Side-chain edits to a minibinder against a Nocardia ANTAR domain-containing protein

The surface covered by the binder lay near the start of the target chain, an ANTAR domain-containing protein from Nocardia. Its short strands and connecting loops presented aromatic side chains interspersed with acidic ones. The binder was a helical minibinder of 91 residues. All structures and binding effects described here were computed, and none was measured.

Target sequence: MYVCDWSITSALVDEFAERLPDREETDWRVSWLPGRLVTRAQAIAAMELVEMLYDRSVTDTDTVQATIAATAAQLGIRPIDVAVALSSRHPNP

Starting binder sequence: SSEEHYNKIQLVMAENAPELLKIIEKDIDKDPAKAGKKLIKFFEKKLGKNSPYAKQLRKMFKEQKTKEDIMHPLVFLEKRIKSSVEEIKAQ

Predicted starting complex, target first:
């Protein structure tokens, strides 16, 4: 995951986050959280979530599940809310 | 408002995606600084030189000191432009 002052990108997924250019707001948007403004810390958490769930089929363990729940809590959402949001964007082949 | 500016930028990207992606693809491996300059000029023309987005683009590329550093804004913009096309198509 590449994090800088204006954007967050991933080599694993096509999701991204960006800082809005309005100088009166320092809020971020995340591609899989439409219509929601988040803090930079929350944008990082959102990008960590999508990367963890990308690898879930090969490394799904109780430790990974606990990390997912803790990271989703930073966004004020439940793990099921994450799964629903991402399944609409990344349907299984 | 910031939402209005976001929506305008999204529309500009979607309407001009083939030209923008060609700018990136042509120079990203050989002269990424040239690609960055072309993108800045494009958005200055479409949005105005004092547009908050044009100012952000100038800052993105000004702060990069190596070819590898310049790659990161270009990779982001490629993803951002493609996302704008997909979002407009979903409407």
């Amino acid at each position: 995951m590449y994090v800088c002052d204006w954007s967050i990108t991933s080599a694993l997924v096509d999701e991204f986050a960006e800082r809005l250019p309005d100088r009166e707001e320092t809020d971020w948007r995340v591609s899989w959280l439409p219509g929601r403004l988040v803090t930079r810390a929350q944008a990082i958490a959102a990008m960590e979530l999508v990367e963890m769930l990308y690898d879930r089929s090969v490394t799904d363990t109780d430790t990974v599940q606990a990390t997912i729940a803790a990271t989703a809590a930073q966004l004020g959402i439940r793990p099921i809310d994450v799964a629903v949001a991402l399944s609409s964007r990344h349907p299984n082949p | 408002s910031s939402e209005e500016h976001y929506n305008k930028i999204q529309l500009v990207m979607a309407e001009n995606a083939p030209e923008l992606l060609k700018i990136i693809e042509k120079d990203i491996d050989k002269d990424p600084a040239k690609a960055g300059k072309k993108l800045i000029k494009f958005f200055e023309k479409k949005l105005g030189k004092n547009s908050p987005y044009a100012k952000q683009l100038r800052k993105m590329f000004k702060e990069q000191k190596t070819k590898e550093d310049i790659m990161h804004p270009l990779v982001f913009l490629e993803k951002r432009i493609k996302s704008s096309v997909e979002e407009i198509k979903a409407q």

In the starting model, the binder's fourth helix lay across target Tyr2 and the stretch from Ser7 to Glu18. Its third helix met target Trp6 and Pro21, and its first reached target Leu20 and Arg29. Every edit was made in the binder, and each trial was built on and compared with the best design so far, initially the starting design.

1. Lysine 79, in the fourth helix, was changed to tyrosine. The lysine had formed a salt bridge with target Asp14 and hydrogen bonds to the backbone of target Ser10 and Val13. Computed binding went down sharply, and the edit was discarded. The binder could no longer be placed reliably, probably because a neutral ring could not replace an ammonium group among backbone oxygens and a carboxylate.

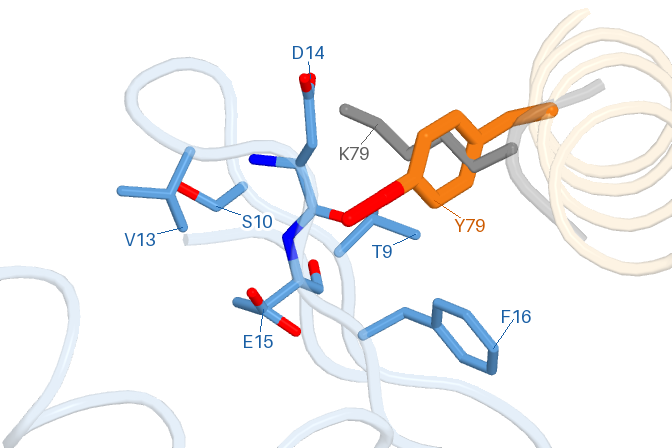
Lysine 79 to tyrosine, with the old side chain gray, the new one orange and target residues, including Ser10, Val13 and Asp14, blue. Dashes in these pictures mark polar contacts in a single prediction; only those that persist from model to model count as bonds in the text.

2. Asparagine 7 to arginine, tyrosine 53 to phenylalanine, methionine 60 to tyrosine and phenylalanine 76 to methionine were combined. Asn7 had lacked a steady partner, while Tyr53 had touched target Pro21, Met60 target Trp6, and Phe76 target Ser7, Thr9, Phe16 and Glu18. Predicted affinity was lower, and the set was dropped. No dependable bound structure emerged; losing the broadly packed ring at 76 was one possible cause.

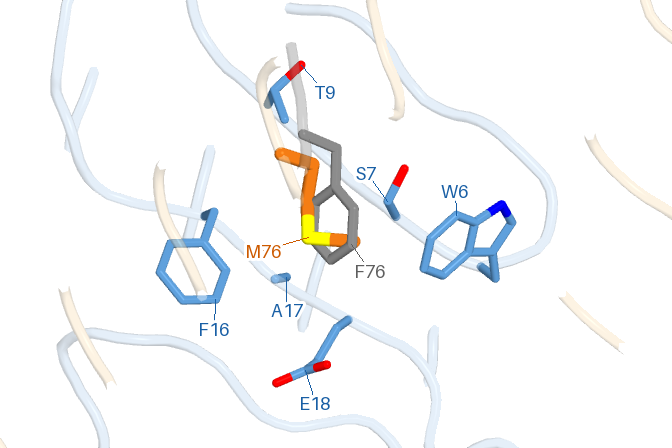
Phenylalanine 76 to methionine, beside target Ser7, Thr9, Phe16 and Glu18.

3. Proline 73, a fourth-helix residue that only grazed target Trp6, was changed to valine. The predicted effect was negative, so proline stayed. Valine rested against Trp6 and the binder shifted: Asp69 gained a hydrogen bond to target Tyr2, and His72 engaged target Trp6 and Ser7. However, Tyr6 left target Arg29 and Pro52 left target Pro21, losses that may have outweighed the local gains.

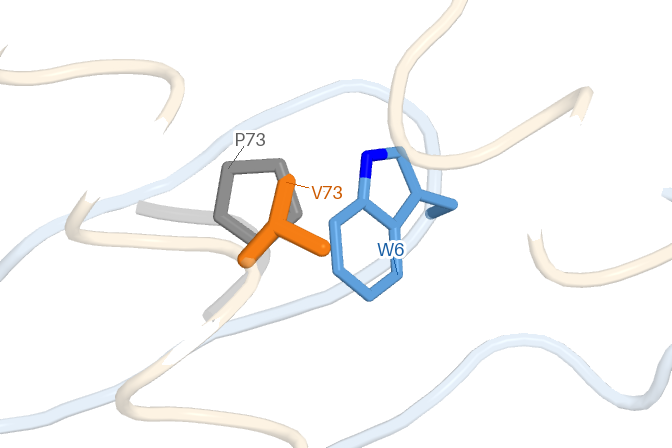
Proline 73 to valine, beside target Trp6.

4. Glutamine 64 to leucine was paired with phenylalanine 76 to valine. Gln64 had sat in a loop without lasting target contact, whereas Phe76 had covered the target's strands. Computed binding went down, and neither edit was kept. The binding geometry was uncertain, but valine may have been too short to span the surface under the ring.

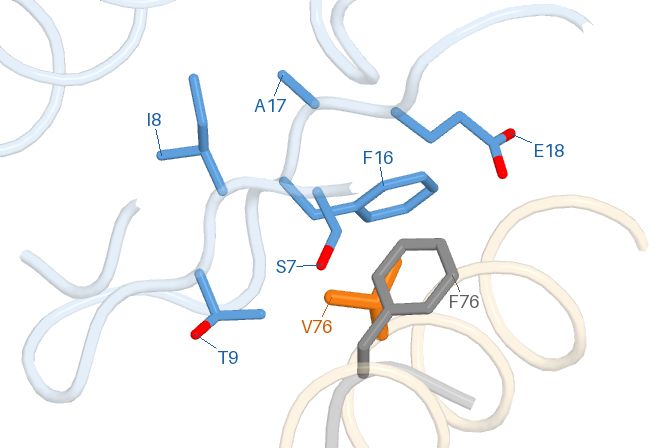
Phenylalanine 76 to valine, with target Ser7, Thr9, Phe16 and Glu18.

5. This trial changed glutamine 56 to tyrosine, valine 75 to isoleucine, phenylalanine 76 to histidine and arginine 80 to methionine. Gln56 had touched target Pro21 and Val75 nothing consistently; Phe76 and Arg80 had shared target Phe16 and Glu18, with Arg80 forming a salt bridge to the latter. Predicted affinity was far lower, and the edits were abandoned. The complex was poorly defined. A more polar ring and a lost positive charge could both have contributed.

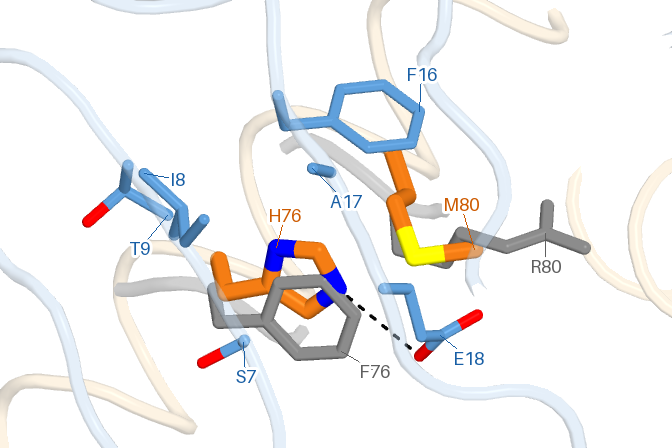
Phenylalanine 76 to histidine and arginine 80 to methionine, near target Phe16 and Glu18.

6. Glutamine 56 to lysine, lysine 59 to glutamine, histidine 72 to glutamate and lysine 79 to glycine came together. Gln56 had met target Pro21, His72 target Tyr2, and Lys79 the target's Asp14 loop, while Lys59 had no regular partner. The predicted effect was strongly negative, and none was retained. No reliable placement resulted. Glycine removed the charged side chain at 79 and may have loosened the helix, although its share was not isolated.

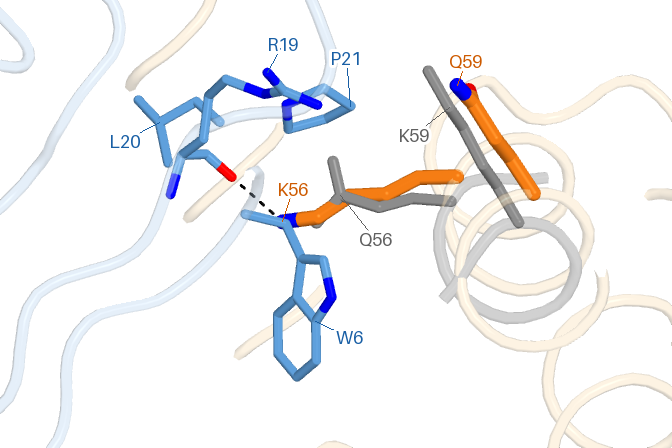
Glutamine 56 to lysine and lysine 59 to glutamine, near target Trp6 and Pro21.

7. Arginine 58, on the third helix and without persistent target contact, was changed to lysine. Computed binding was essentially unchanged, and arginine remained. Lysine found no partner either, as might be expected when charge is conserved outside the interface.

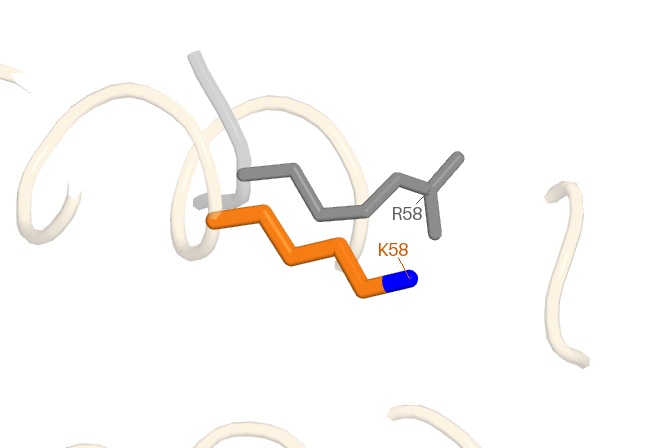
Arginine 58 to lysine, with no target residue near enough to draw.

8. Methionine 60, which lay against target Trp6 from the third helix, was changed to phenylalanine. Predicted affinity stayed about the same, so methionine was kept. The ring touched the same tryptophan, suggesting that either hydrophobic side chain could supply this contact.

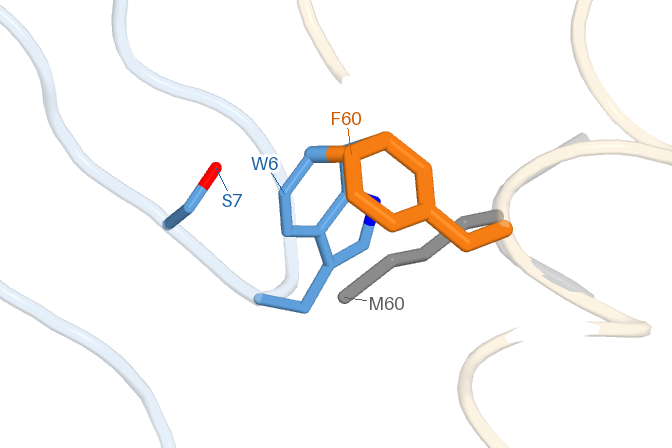
Methionine 60 to phenylalanine, beside target Trp6 and Ser7.

9. Glutamate 63, whose negative charge sat near that of target Asp5, was changed to isoleucine. The predicted effect was neutral, and the edit was not adopted. Isoleucine made no lasting contact. The repulsion it removed may have been weak, as is common between solvent-exposed charges.

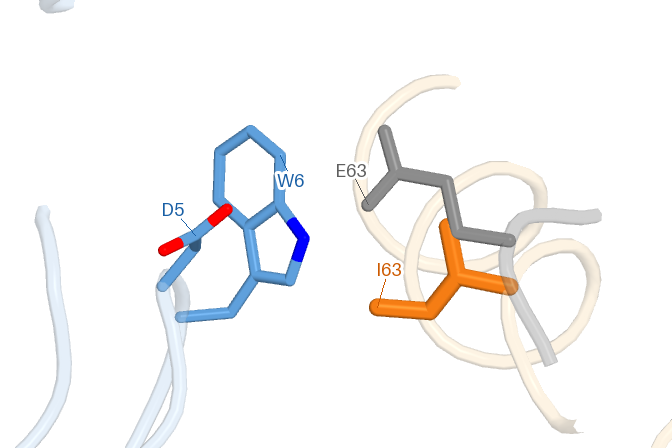
Glutamate 63 to isoleucine, beside target Asp5 and Trp6.

10. The edits were tyrosine 6 to alanine, proline 73 to valine, phenylalanine 76 to methionine and arginine 80 to glutamate. Tyr6 had touched target Leu20 and Arg29, Pro73 had brushed target Trp6, and Phe76 and Arg80 had covered target Phe16 and Glu18. Computed binding went down steeply, and all were rejected. The binder's position was unresolved. Charge reversal beside target Glu18 plausibly compounded the loss of aromatic packing.

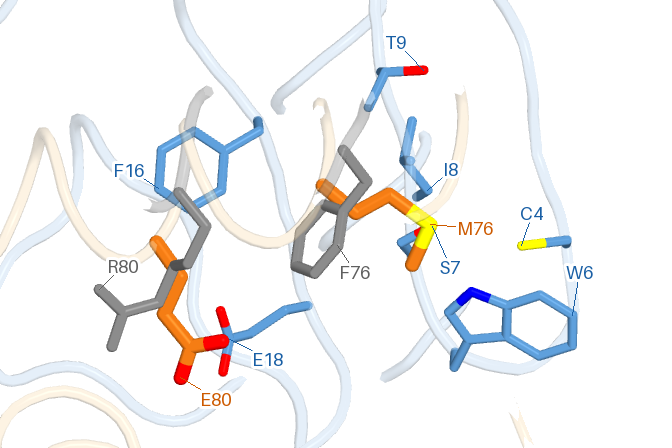
Phenylalanine 76 to methionine and arginine 80 to glutamate, overlaid on the earlier design's pose near target Phe16 and Glu18.

11. Glutamine 64 to isoleucine accompanied histidine 72 to tyrosine, phenylalanine 76 to leucine and lysine 79 to histidine. Gln64 had no stable contact; the others had engaged, respectively, the target's Tyr2, strands and Asp14 loop. Predicted affinity was much lower, and the variant was set aside. It gave no trustworthy complex. Histidine, shorter than lysine and mostly uncharged, probably served the loop poorly, though the other edits could also have mattered.

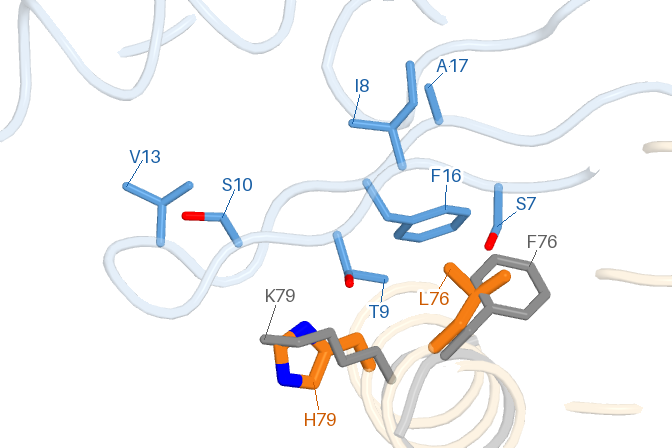
Phenylalanine 76 to leucine and lysine 79 to histidine, near target Thr9, Ser10, Val13 and Phe16.

12. Methionine 60 to valine and proline 73 to isoleucine altered residues beside target Trp6, which the methionine had packed against and the proline had skimmed. The predicted effect was negative, and both were dropped. Without a well-defined complex, contacts offered no explanation, although β-branched side chains such as these often fit helices awkwardly.

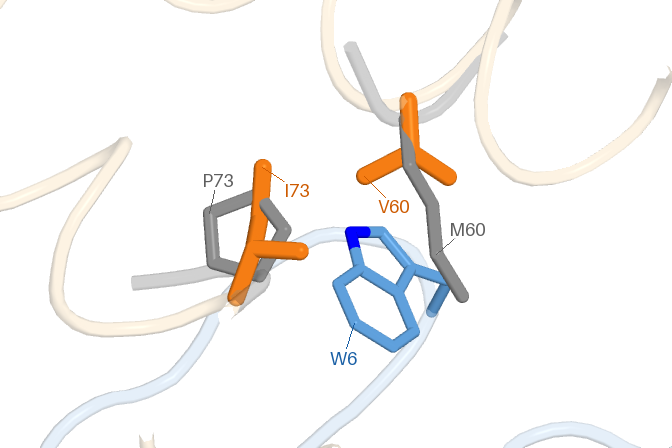
Methionine 60 to valine and proline 73 to isoleucine, around target Trp6.

13. Glutamine 56 to methionine and lysine 59 to alanine were made in the third helix. Of the old residues, only Gln56 had steadily touched the target, at Pro21. Computed binding went up, making this the best design so far. Met56 reached target Trp6 as well as Pro21, and Ala59 also settled against Trp6. A less polar surface probably suited the tryptophan, but this trial could not separate the edits.

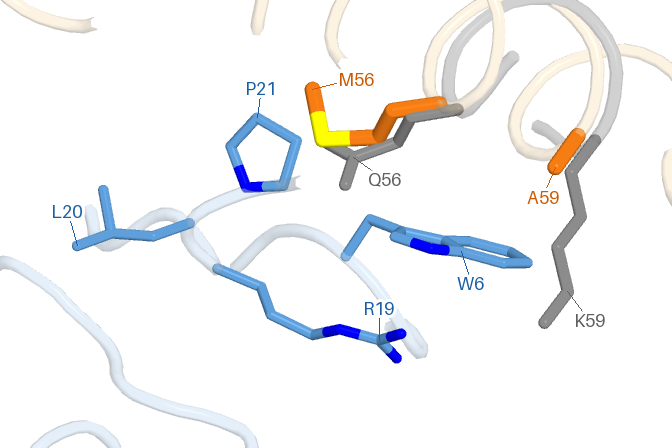
Glutamine 56 to methionine and lysine 59 to alanine, near target Trp6 and Pro21.

14. Phenylalanine 76, lying over target Ser7, Thr9, Phe16 and Glu18, was changed to tyrosine. Predicted affinity was higher, and the edit was carried forward. Tyrosine hydrogen-bonded to Glu18 and kept the packing except at Thr9, which binder Val75 took up. The hydroxyl apparently added a polar anchor while preserving the ring's fit.

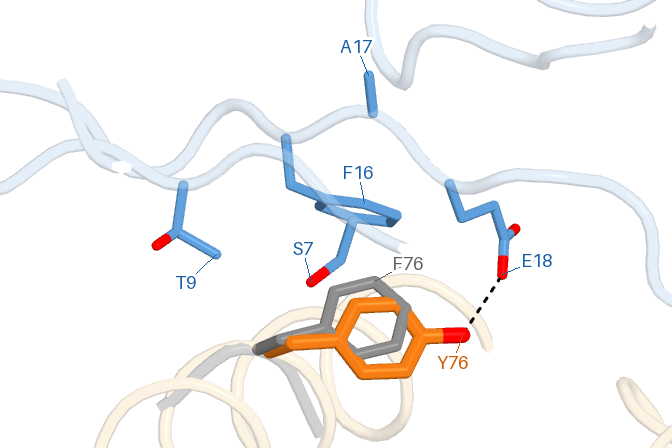
Phenylalanine 76 to tyrosine, with target Ser7, Thr9, Phe16 and Glu18.

15. Methionine 56 to glutamine and tyrosine 76 to phenylalanine restored two starting residues. Met56 had touched target Trp6 and Pro21, and Tyr76 had bonded to target Glu18. Computed binding went down, so the reversions were discarded. Gln56 kept the packing and hydrogen-bonded to the backbone of target Arg19. Phe76 regained target Thr9 but lost the Glu18 bond, the likeliest cost; binder Val75 and Lys79 also lost packing against target Thr9 and Phe16, respectively.

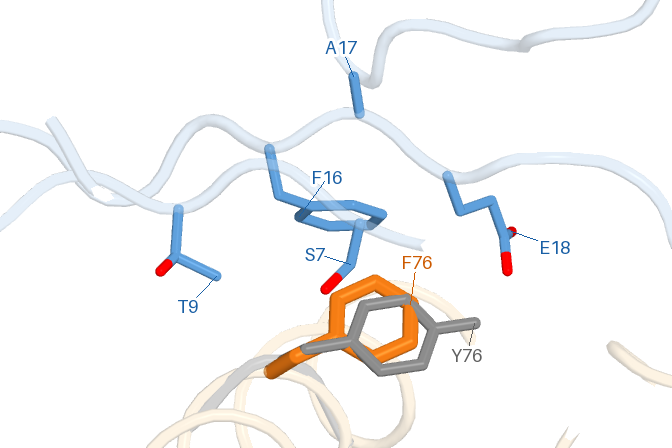
Tyrosine 76 to phenylalanine, with target Ser7, Thr9, Phe16 and Glu18.

16. Methionine 56, against target Trp6 and Pro21, was changed to glutamine alone. Predicted affinity scarcely moved, and methionine stayed. Glutamine again held both contacts and bonded to the backbone of target Arg19. This pointed to position 76 as the source of the preceding loss, and suggested that Ala59 had mattered more than Met56 in trial 13.

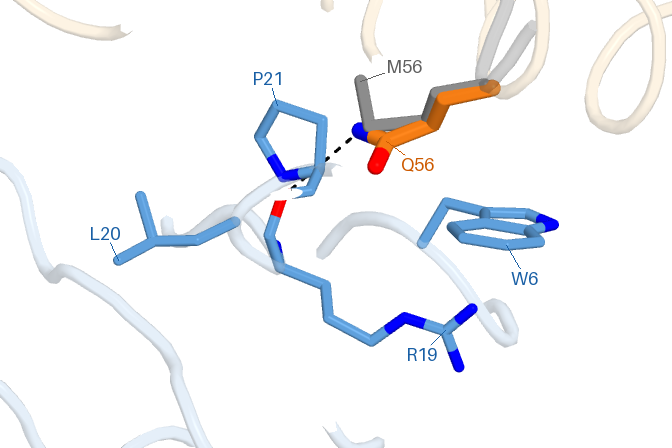
Methionine 56 to glutamine, near target Trp6, Arg19 and Pro21.

17. Glutamate 15 to lysine, in the first helix, joined methionine 71 to glutamate, proline 73 to leucine and isoleucine 81 to valine, in the fourth. None of the old residues had consistently contacted the target. The predicted effect was positive, and all were retained. Only Leu73 reached the target, lightly, at Cys4 and Ser7. Elsewhere, Glu63 gained a hydrogen bond to target Trp6, Asp69 bonded to target Tyr2, and Tyr76 replaced Val75 against target Thr9. Leucine may have favored the helix more than proline or the earlier valine and isoleucine, but no single edit could be credited.

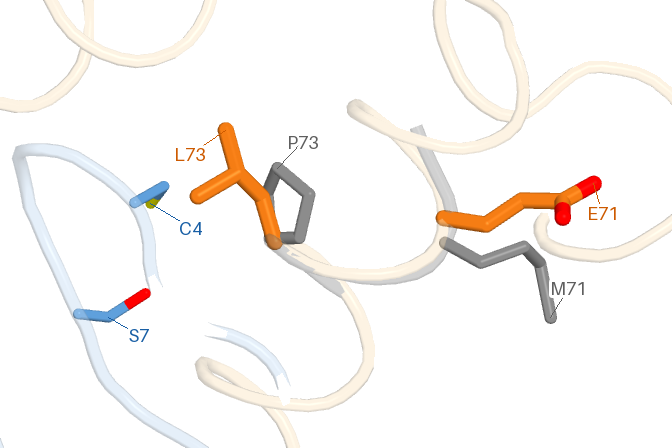
Proline 73 to leucine and methionine 71 to glutamate, with target Cys4 and Ser7.

18. Lysine 79 to glutamate was combined with glutamate 87 to glutamine. Lys79 had paired with target Asp14, bonded to the nearby backbone and touched target Thr9 and Phe16; Glu87 had formed a salt bridge with target Arg29. Computed binding went far down, and both edits were rejected. No convincing arrangement remained. Glutamate at 79 probably repelled Asp14 and could not donate the backbone hydrogen bonds, while neutralizing 87 may have added to the loss.

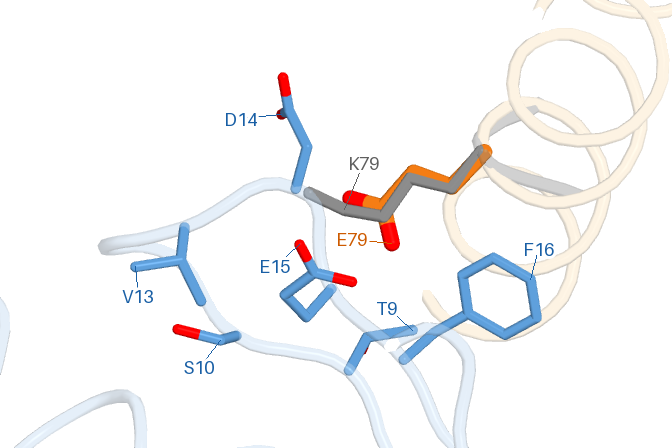
Lysine 79 to glutamate, overlaid on the earlier design's pose near target Ser10, Val13 and Asp14.

19. Arginine 80, which lay against target Phe16 and formed a salt bridge with target Glu18, was changed to histidine. Predicted affinity was far lower, so arginine remained. Histidine still touched Phe16, and both it and binder Tyr6 hydrogen-bonded to Glu18. Neutral hydrogen bonds seemingly could not replace arginine's charge and reach.

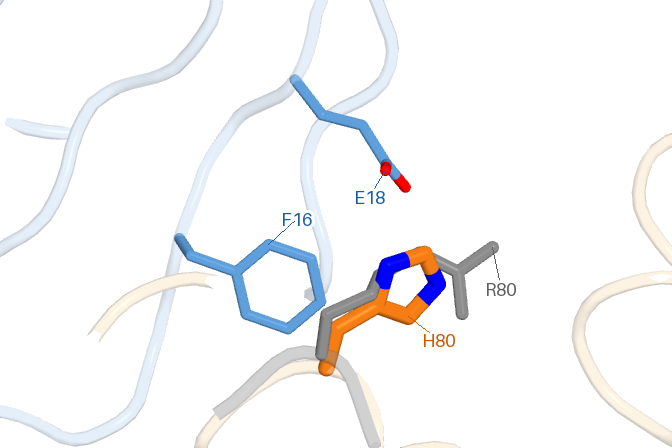
Arginine 80 to histidine, beside target Phe16 and Glu18.

The best design overall came from trial 17, with a confidently modelled interface and far higher predicted affinity than the start. It carried glutamate 15 to lysine, glutamine 56 to methionine, lysine 59 to alanine, methionine 71 to glutamate, proline 73 to leucine, phenylalanine 76 to tyrosine and isoleucine 81 to valine.

Final binder sequence: SSEEHYNKIQLVMAKNAPELLKIIEKDIDKDPAKAGKKLIKFFEKKLGKNSPYAKMLRAMFKEQKTKEDIEHLLVYLEKRVKSSVEEIKAQ

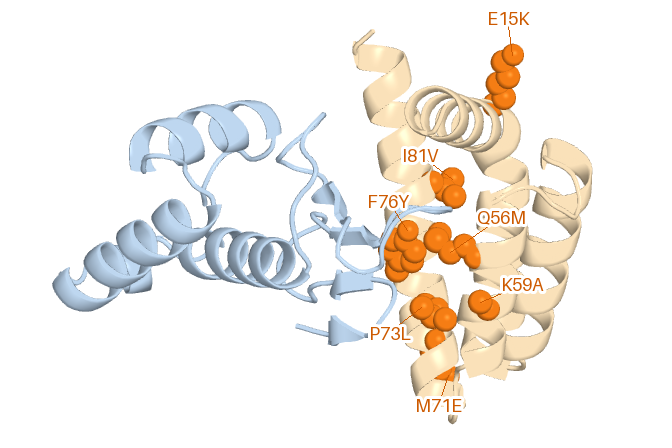
The whole final complex, with the target pale blue, the binder pale orange and side chains that differ from the start as orange spheres.

The predictions favored an interface carried by the binder's fourth helix: lysine at 79 for target Asp14 and the neighboring backbone, arginine at 80 for target Glu18, and tyrosine at 76 to cover the strands and bond to that same glutamate. Around target Trp6 and Pro21, they favored a small alanine at 59, though it was never tested alone against the best design so far, and accepted methionine or glutamine at 56 and methionine or phenylalanine at 60. Leucine at 73 was supported only as part of a group. The predictions argued against valine at 73, against smaller or nonaromatic residues at 76 (tried only alongside other edits), and most strongly against removing or reversing the positive charge at 79 or 80.